What a nanobody needs at one site on a TPM domain-containing protein

The target is a TPM domain-containing protein from Gammaproteobacteria, and the binder is a nanobody. Residues are numbered straight along each chain, not by an antibody numbering scheme.

Target sequence: GEQQPGALEAKSGAQLAVLLVPTTGDDSIEEYAVRTFEKWKLGQKKVDDGVLLLVAKNDRTLRIEVGYGLEEAITDVQAGRIISEQITPQFRQGYFYGGIQAGVDSLVQLIDAEKNPD
Starting nanobody: QVQLQESGGGLVQAGGSLRLSCAASGSTLENYNVGWYRQAPGKLRELVAAIYVIAPDEYADSVKGRFTISRDNAKNTVYLQMNSLKAEDTAVYYCNARDAVRGNGENYWGQGTQVTVSS

Predicted structure:
């Protein structure tokens, strides 16, 4: 069965979601993220500009799922840097909430930069 | 695909130290959860220490305070520093890497390195 132990919703245009689960069960975190992305209808249909930060705490896995409309703004390299520079240092010290917040803040900055370029 | 090569095992006197290395090729270990496991004859393979991407390091109770796991991304290598070795630490030590970030579920093992602690 599907687990929805709780979700935090960011305020950046309702296009960023955070989902914390204990485990993804029989699904890979990629499969779980895709299903959640579709179920929650993240992003606008024609623009596909949603982002999901999914953490499976007991599995010790994490995924940033980026909708097609944002893949140029949030590249694999940038997502990786957010994880390694912002999320991982906090998580490795046991500061779970701090890591989530740092990741969310970083993603919001990239989303805002894409929508409001100077 | 990742290939893992352990090294640094050998014969050491009780109370001595060894440093095991797990060097990777084919992909960077930066986004992998990496663990050292050991298996003594007639026993099940057990986790000794793990360095995680998104959690604090983990140690078996039997090695806490004596063993330290660390990561050097520039050398694409994870180390297990083993101090104050005891006869009970004698085993084949295996390195394991599991994807933590991309979500593809890949799981890799090295071939193992023998550690023998003499009294």

The site combines a strand, V55 to R63, with helical residues such as I83, S84, F91 and R92. Three arginines (R60, R63, R92) make it strongly positive, while L62, I83 and F91 give it greasy patches. In the starting design, the binder's CDR2 does much of the work: I54 lies against R60, T61, L62 and F91, P56 against R92 and G94, and D57 and E58 form salt bridges with R92 and R60. From CDR1, the N33 side chain hydrogen-bonds to the backbone of R60. In CDR3, A100 pairs backbone to backbone with L62, V101 rests on I83, and the backbone of R102 hydrogen-bonds to R63.

The structures and the effects on binding are all computer predictions, presumably reasonable guesses but not measurements. Each mutant below is built on the incumbent, the best design so far, and is compared with it.

1. Is the nanobody's hold on the target likely to be reinforced by A55S + R102S, in CDR2 and CDR3?
Prediction: Yes, likely reinforced, and this mutant becomes the incumbent. A55 rests on target R60; S55 touches R60, F91 and R92 only lightly. At 102 the backbone hydrogen bond to target R63 survives the swap, so it does not depend on the arginine side chain. A small polar group may suit the surroundings of R60 and R92 better than a methyl, but that is an inference, and the two swaps are not separated.

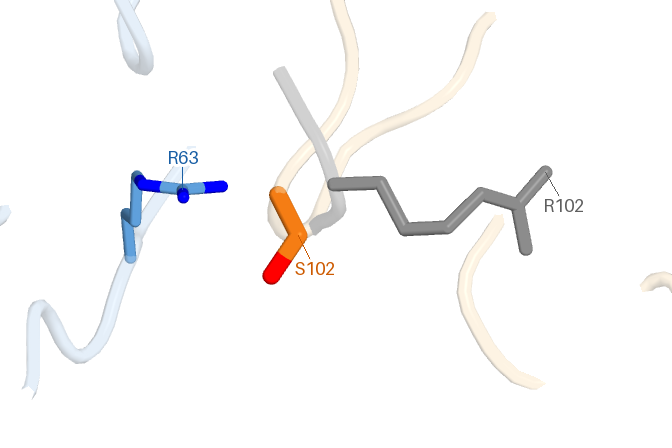
R102S in close-up, with the old side chain in gray, the new one in orange and target residue R63 in blue. These views use one predicted model apiece and draw its polar contacts as dashes; the text counts only contacts that most of the models share.

2. Evaluate the effect of D57G + S102M on the affinity of the nanobody for the target.
Prediction: Affinity decreases, and the incumbent stays. D57 forms a salt bridge with target R92; G57 has no side chain to replace it and keeps no steady contact. M102 actually gains contacts, lying against R63, I64 and I83 and adding a backbone pairing with L62. Meanwhile I51 and the backbone of Y52 lose their contacts with R92, and the backbone of V53 loses its hydrogen bond to T88. Losing the negative charge opposite R92 is a plausible cause, though the pair leaves the share of each swap open.

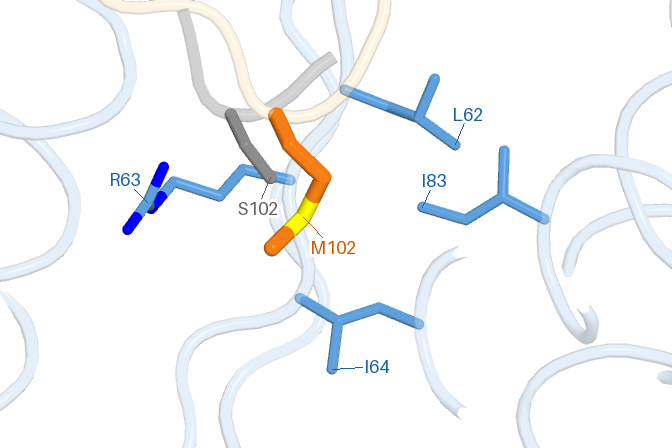
S102M in close-up, with target residues L62, R63, I64 and I83.

3. Is the N33R + G103L mutant, changed in CDR1 and CDR3, worse at binding than the incumbent?
Prediction: Yes, much worse, so the incumbent stays. In the incumbent, the N33 side chain hydrogen-bonds to the backbone of target R60, and G103 lightly brushes S28, I29 and E30 of the target. The model cannot place the mutant reliably, so its new contacts cannot be read. Arginine is larger than asparagine and carries the same charge as nearby R60, which may make it a poor substitute. L103 could also contribute.

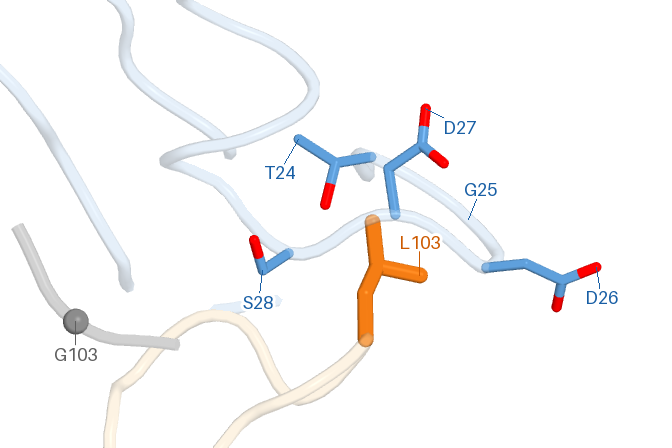
G103L laid onto the earlier design's pose, with target residues T24, G25, D26, D27 and S28.

4. How should the S55Q + P56D mutant, with two neighbors in CDR2 changed, be ranked against the incumbent in binding the target?
Prediction: Far below it; the incumbent stays. S55 makes only light contact with target R60, F91 and R92, while P56 lies against R92 and G94. No dependable placement emerges for Q55 or D56. An aspartate near R92 might look attractive on charge alone, so charge does not explain the drop. Glutamine's extra bulk or the loss of proline may matter, but this pair cannot tell them apart.

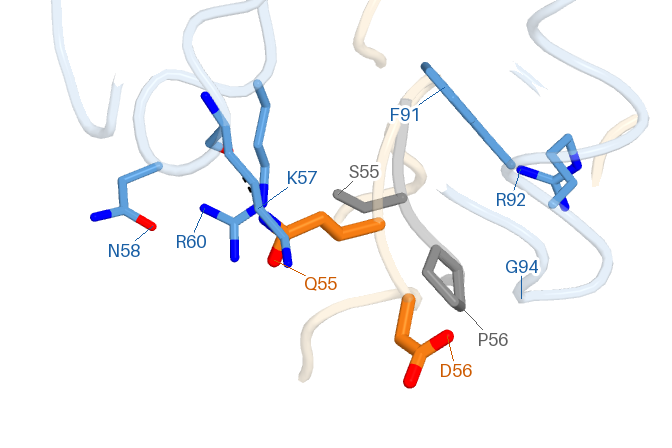
S55Q and P56D in close-up, with target residues K57, N58, R60, F91, R92 and G94.

5. If D99G + V101Y were made in CDR3, would you call the result a stronger or weaker binder?
Prediction: Weaker; the incumbent stays. The contacts at the swapped positions hardly change: residue 99 still grazes target T61, and Y101 still rests on I83, as V101 does. The losses are in CDR2, where I51 comes away from R92, P56 from G94, and the backbone of V53 from T88. Tyrosine is much larger than valine, so it may disturb the fit from a distance, but D99G could share the blame.

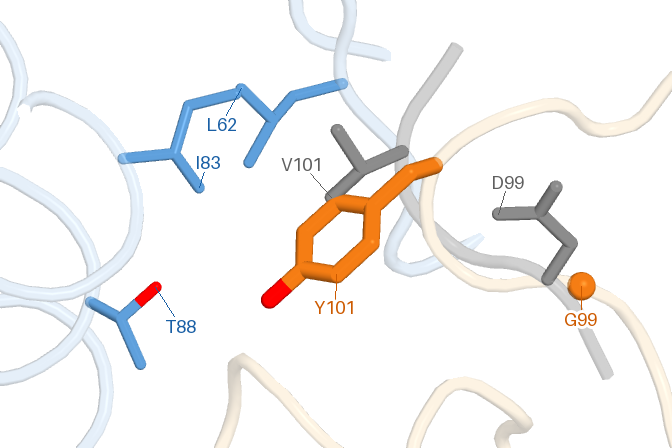
V101Y and D99G in close-up, with target residues L62, I83 and T88.

6. Would Y52H + P56L, both in CDR2, be likely to reinforce the interaction with the target?
Prediction: No, likely undermined, and badly; the incumbent stays. Y52 lies against target R60 and its backbone hydrogen-bonds to R92, while P56 covers R92 and G94. The mutant's pose is too uncertain to show what H52 or L56 does. The known contacts do not explain so large a drop, nor which swap causes it.

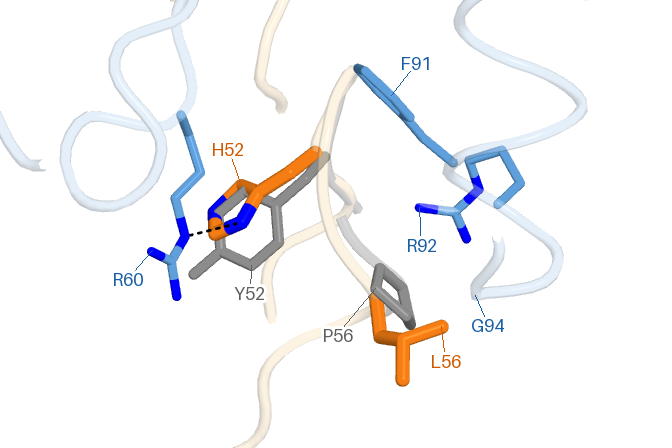
P56L and Y52H in close-up, with target residues R60, F91, R92 and G94.

7. Evaluate the effect of A100G, a single swap in CDR3, on the affinity of the nanobody for the target.
Prediction: No discernible effect on affinity; the incumbent stays. A100 pairs with target L62 through its backbone, and G100 keeps that pairing. S102 also settles against R63. The methyl group of alanine therefore seems to add little here, and the backbone appears to be what counts.

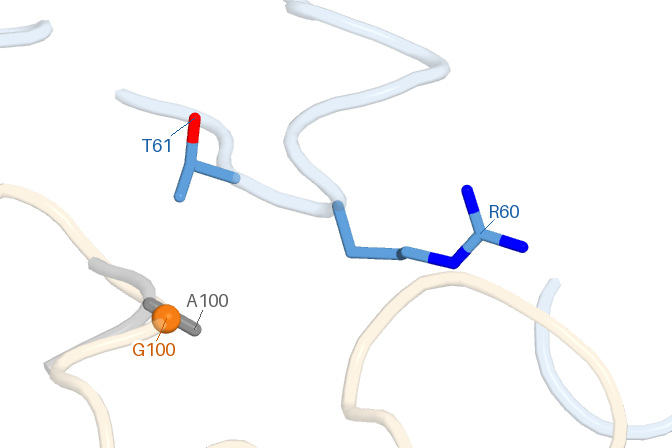
A100G in close-up, with target residues R60 and T61.

8. Is the P56A mutant worse at binding than the incumbent?
Prediction: Yes, worse; the incumbent stays. P56 lies against target R92 and G94, whereas A56 only grazes R92. Because this swap is made alone, the loss belongs to it. The likely reason is size: alanine is smaller than proline and covers less of the target.

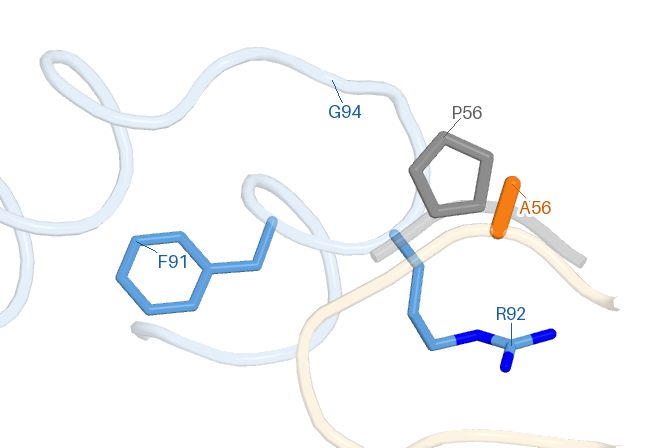
P56A in close-up, with target residues F91, R92 and G94.

9. How should the D57E mutant be ranked against the incumbent in binding the target?
Prediction: Far below it; the incumbent stays. D57 forms a salt bridge with target R92. Glutamate has the same negative charge, yet the model finds no reliable pose for the mutant. This is again a single swap, so the cost is its own. Since the charge is unchanged, the extra length of glutamate is the likely problem.

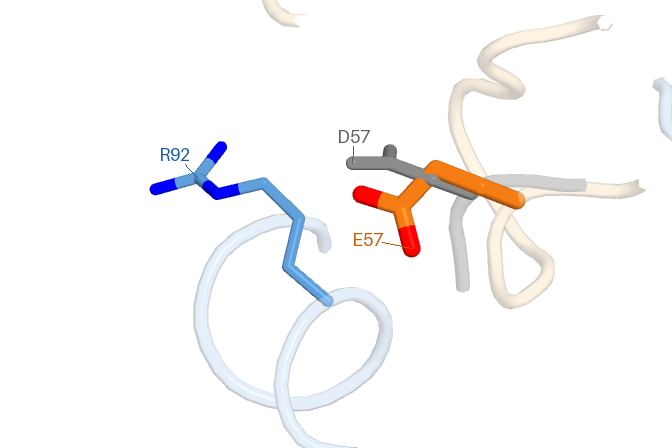
D57E in close-up, with target residue R92.

10. If I54Q + D99E were made, in CDR2 and CDR3, would the result be a stronger or weaker binder?
Prediction: Much weaker; the incumbent stays. I54 lies against R60, T61, L62 and F91 of the target, while D99 only brushes T61. Neither new side chain can be placed with confidence. Glutamine puts a polar group where a greasy one meets L62 and F91, a plausible reason for the drop, although D99E is not ruled out.

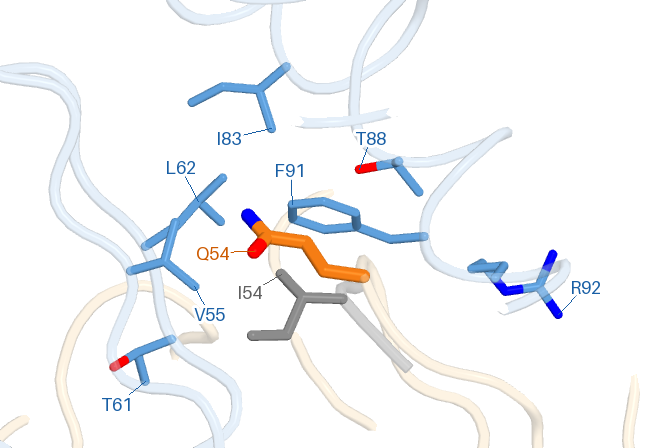
I54Q laid onto the earlier design's pose, with target residues V55, T61, L62, I83, T88, F91 and R92.

11. Is the interaction with the target likely to be reinforced by E30D + N33I, both in the binder's CDR1?
Prediction: No, likely undermined, by a wide margin; the incumbent stays. The binder's E30 lightly touches target S84, and the N33 side chain hydrogen-bonds to the backbone of R60. The mutant's own contacts remain unresolved. Isoleucine's side chain cannot form a hydrogen bond, so losing the one from N33 is a likely factor, with E30D a possible second.

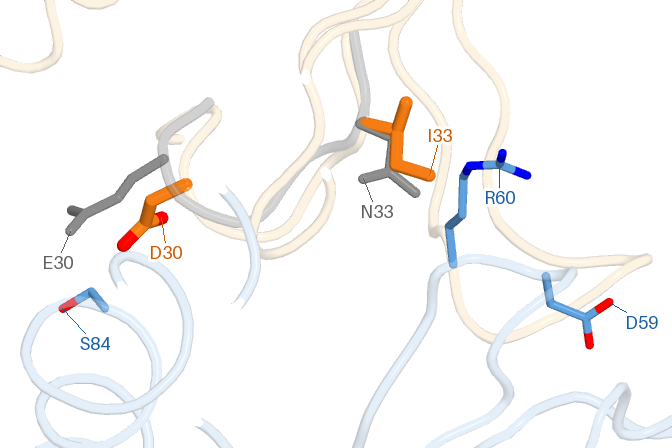
E30D and N33I laid onto the earlier design's pose, with target residues D59, R60 and S84.

12. Evaluate the effect of G105T, late in CDR3, on the affinity of the nanobody for the target.
Prediction: Affinity increases, and this mutant becomes the incumbent. Neither G105 nor T105 has a steady contact with the target, so any benefit must be indirect. Elsewhere, I54 reaches K57 and the backbone of V101 gains a hydrogen bond to R63, while the backbone of Y52 loses its bond to R92 and P56 comes away from G94. These mixed changes do not settle why the swap helps.

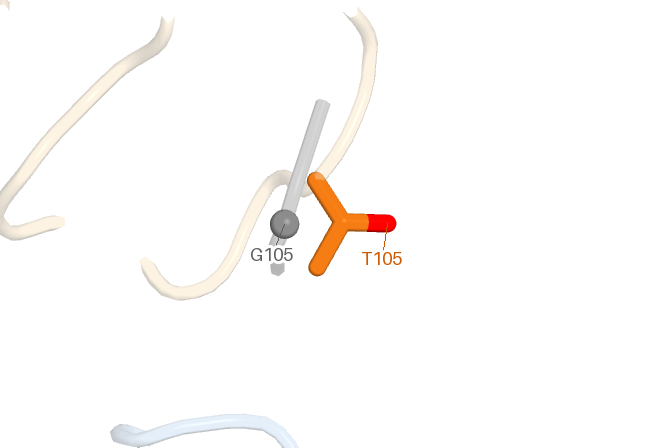
G105T in close-up, where no target residue is close enough to be drawn.

13. Is the D57E + A100N mutant worse at binding than the new incumbent?
Prediction: Yes, far worse; the incumbent stays. D57 holds the salt bridge with target R92, and A100 the backbone pairing with L62. No trustworthy pose shows whether either survives. D57E is also very costly alone, so it probably accounts for much of this drop. What A100N adds cannot be judged.

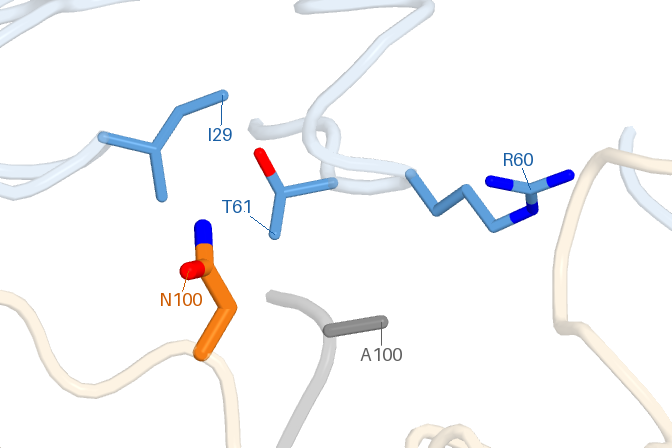
A100N laid onto the earlier design's pose, with target residues I29, R60 and T61.

14. How should the I51M + R98K mutant be ranked against the incumbent in binding the target?
Prediction: Above it, and this mutant becomes the incumbent. I51 lies against target R92, while M51 only grazes it; residue 98 has no steady target contact before or after. Nearby, V53 now rests on L62 and P56 regains G94. Those gains may help, but the contacts do not show which swap deserves the credit.

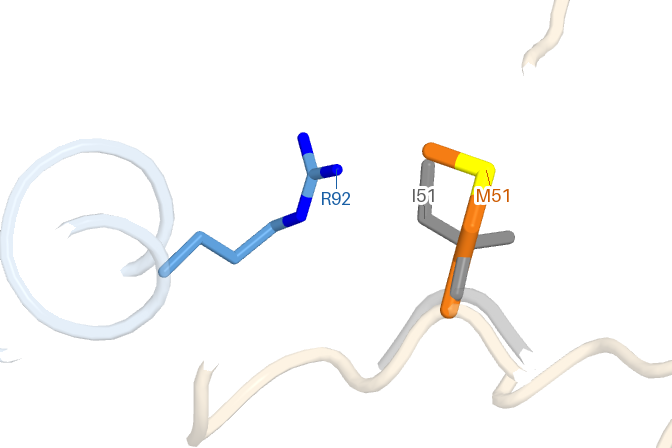
I51M in close-up, with target residue R92.

15. If Y52S + S102R were made, would you call the result a stronger or weaker binder?
Prediction: Neither; it is comparable to before, and the incumbent stays. S52 still lies against target R60, as Y52 does, and R102 keeps the light contact that S102 has with E30 and R63 of the target. M51 also settles against R92. The large aromatic ring at 52 therefore seems dispensable, unless one swap hides a cost of the other.

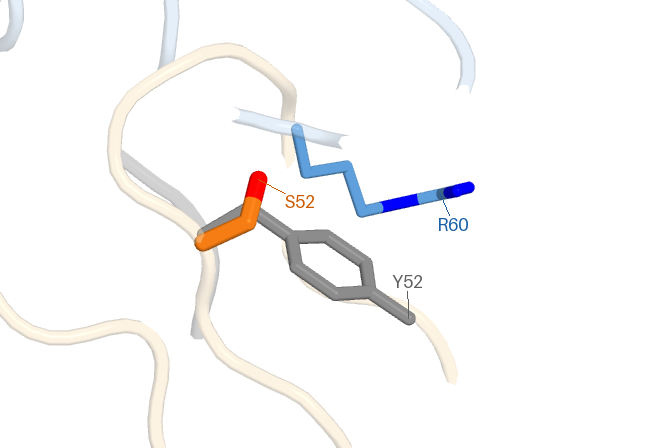
Y52S in close-up, with target residue R60.

16. Would P56A + D57V, neighbors in CDR2, be likely to reinforce the interaction with the target?
Prediction: No, likely undermined, and severely; the incumbent stays. P56 covers target R92 and G94, while A56 only brushes F91 and R92. D57 forms the salt bridge with R92, and V57 has no steady contact. Valine carries no charge to pair with arginine, which probably adds to the loss already seen with P56A alone.

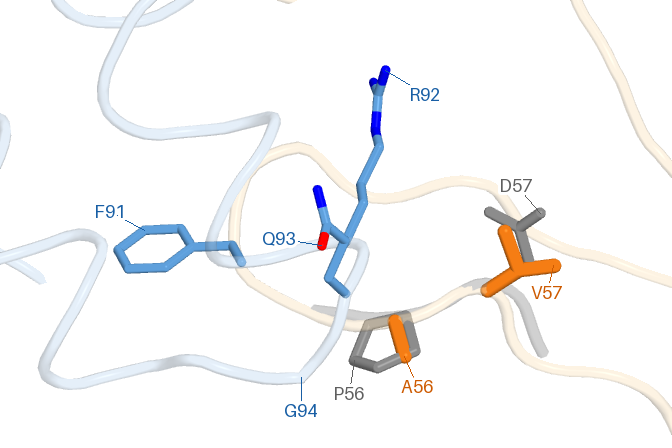
P56A and D57V in close-up, with target residues F91, R92, Q93 and G94.

The best design overall is the mutant from question 14. It carries I51M, A55S, R98K, R102S and G105T, and is predicted to bind far better than the starting nanobody.

Final nanobody: QVQLQESGGGLVQAGGSLRLSCAASGSTLENYNVGWYRQAPGKLRELVAAMYVISPDEYADSVKGRFTISRDNAKNTVYLQMNSLKAEDTAVYYCNAKDAVSGNTENYWGQGTQVTVSS

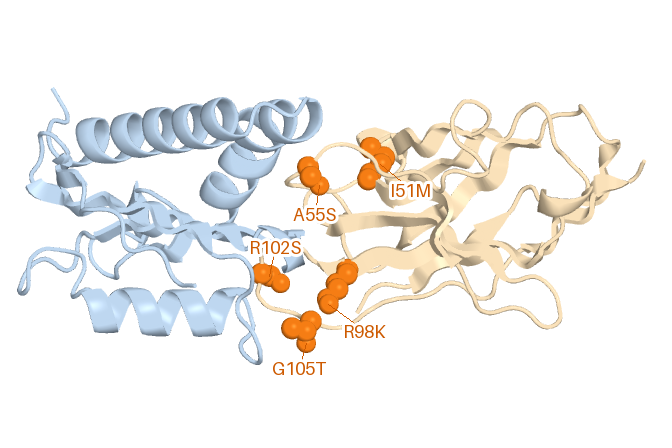
The whole final complex, with the target in pale blue, the binder in pale orange and the side chains that differ from the start as orange spheres.

What does this target want from a binder? The predictions favor a compact negative charge facing target R92: aspartate at 57 does this, and glutamate, though equally charged, is a poor stand-in. Beside it, proline at 56 is worth keeping, since trimming it to alanine costs binding. At 54, a greasy side chain suits L62 and F91, and a polar one is probably a mistake. At 33, asparagine's hydrogen bond to the backbone of R60 looks valuable; arginine and isoleucine both accompany large losses, though each comes with a second swap.

In CDR3, position 100 needs its backbone pairing with L62 more than its side chain, as glycine does as well as alanine. Valine at 101 suits I83, and a bulky tyrosine there is a doubtful trade. Positions 52 and 102 look more tolerant, although methionine at 102 appears in a weaker pair. Small serine at 55 belongs to a favorable pair, while larger glutamine belongs to a poor one. Finally, G105T shows that a residue need not touch the target to matter, so positions just outside the contact surface deserve a try too.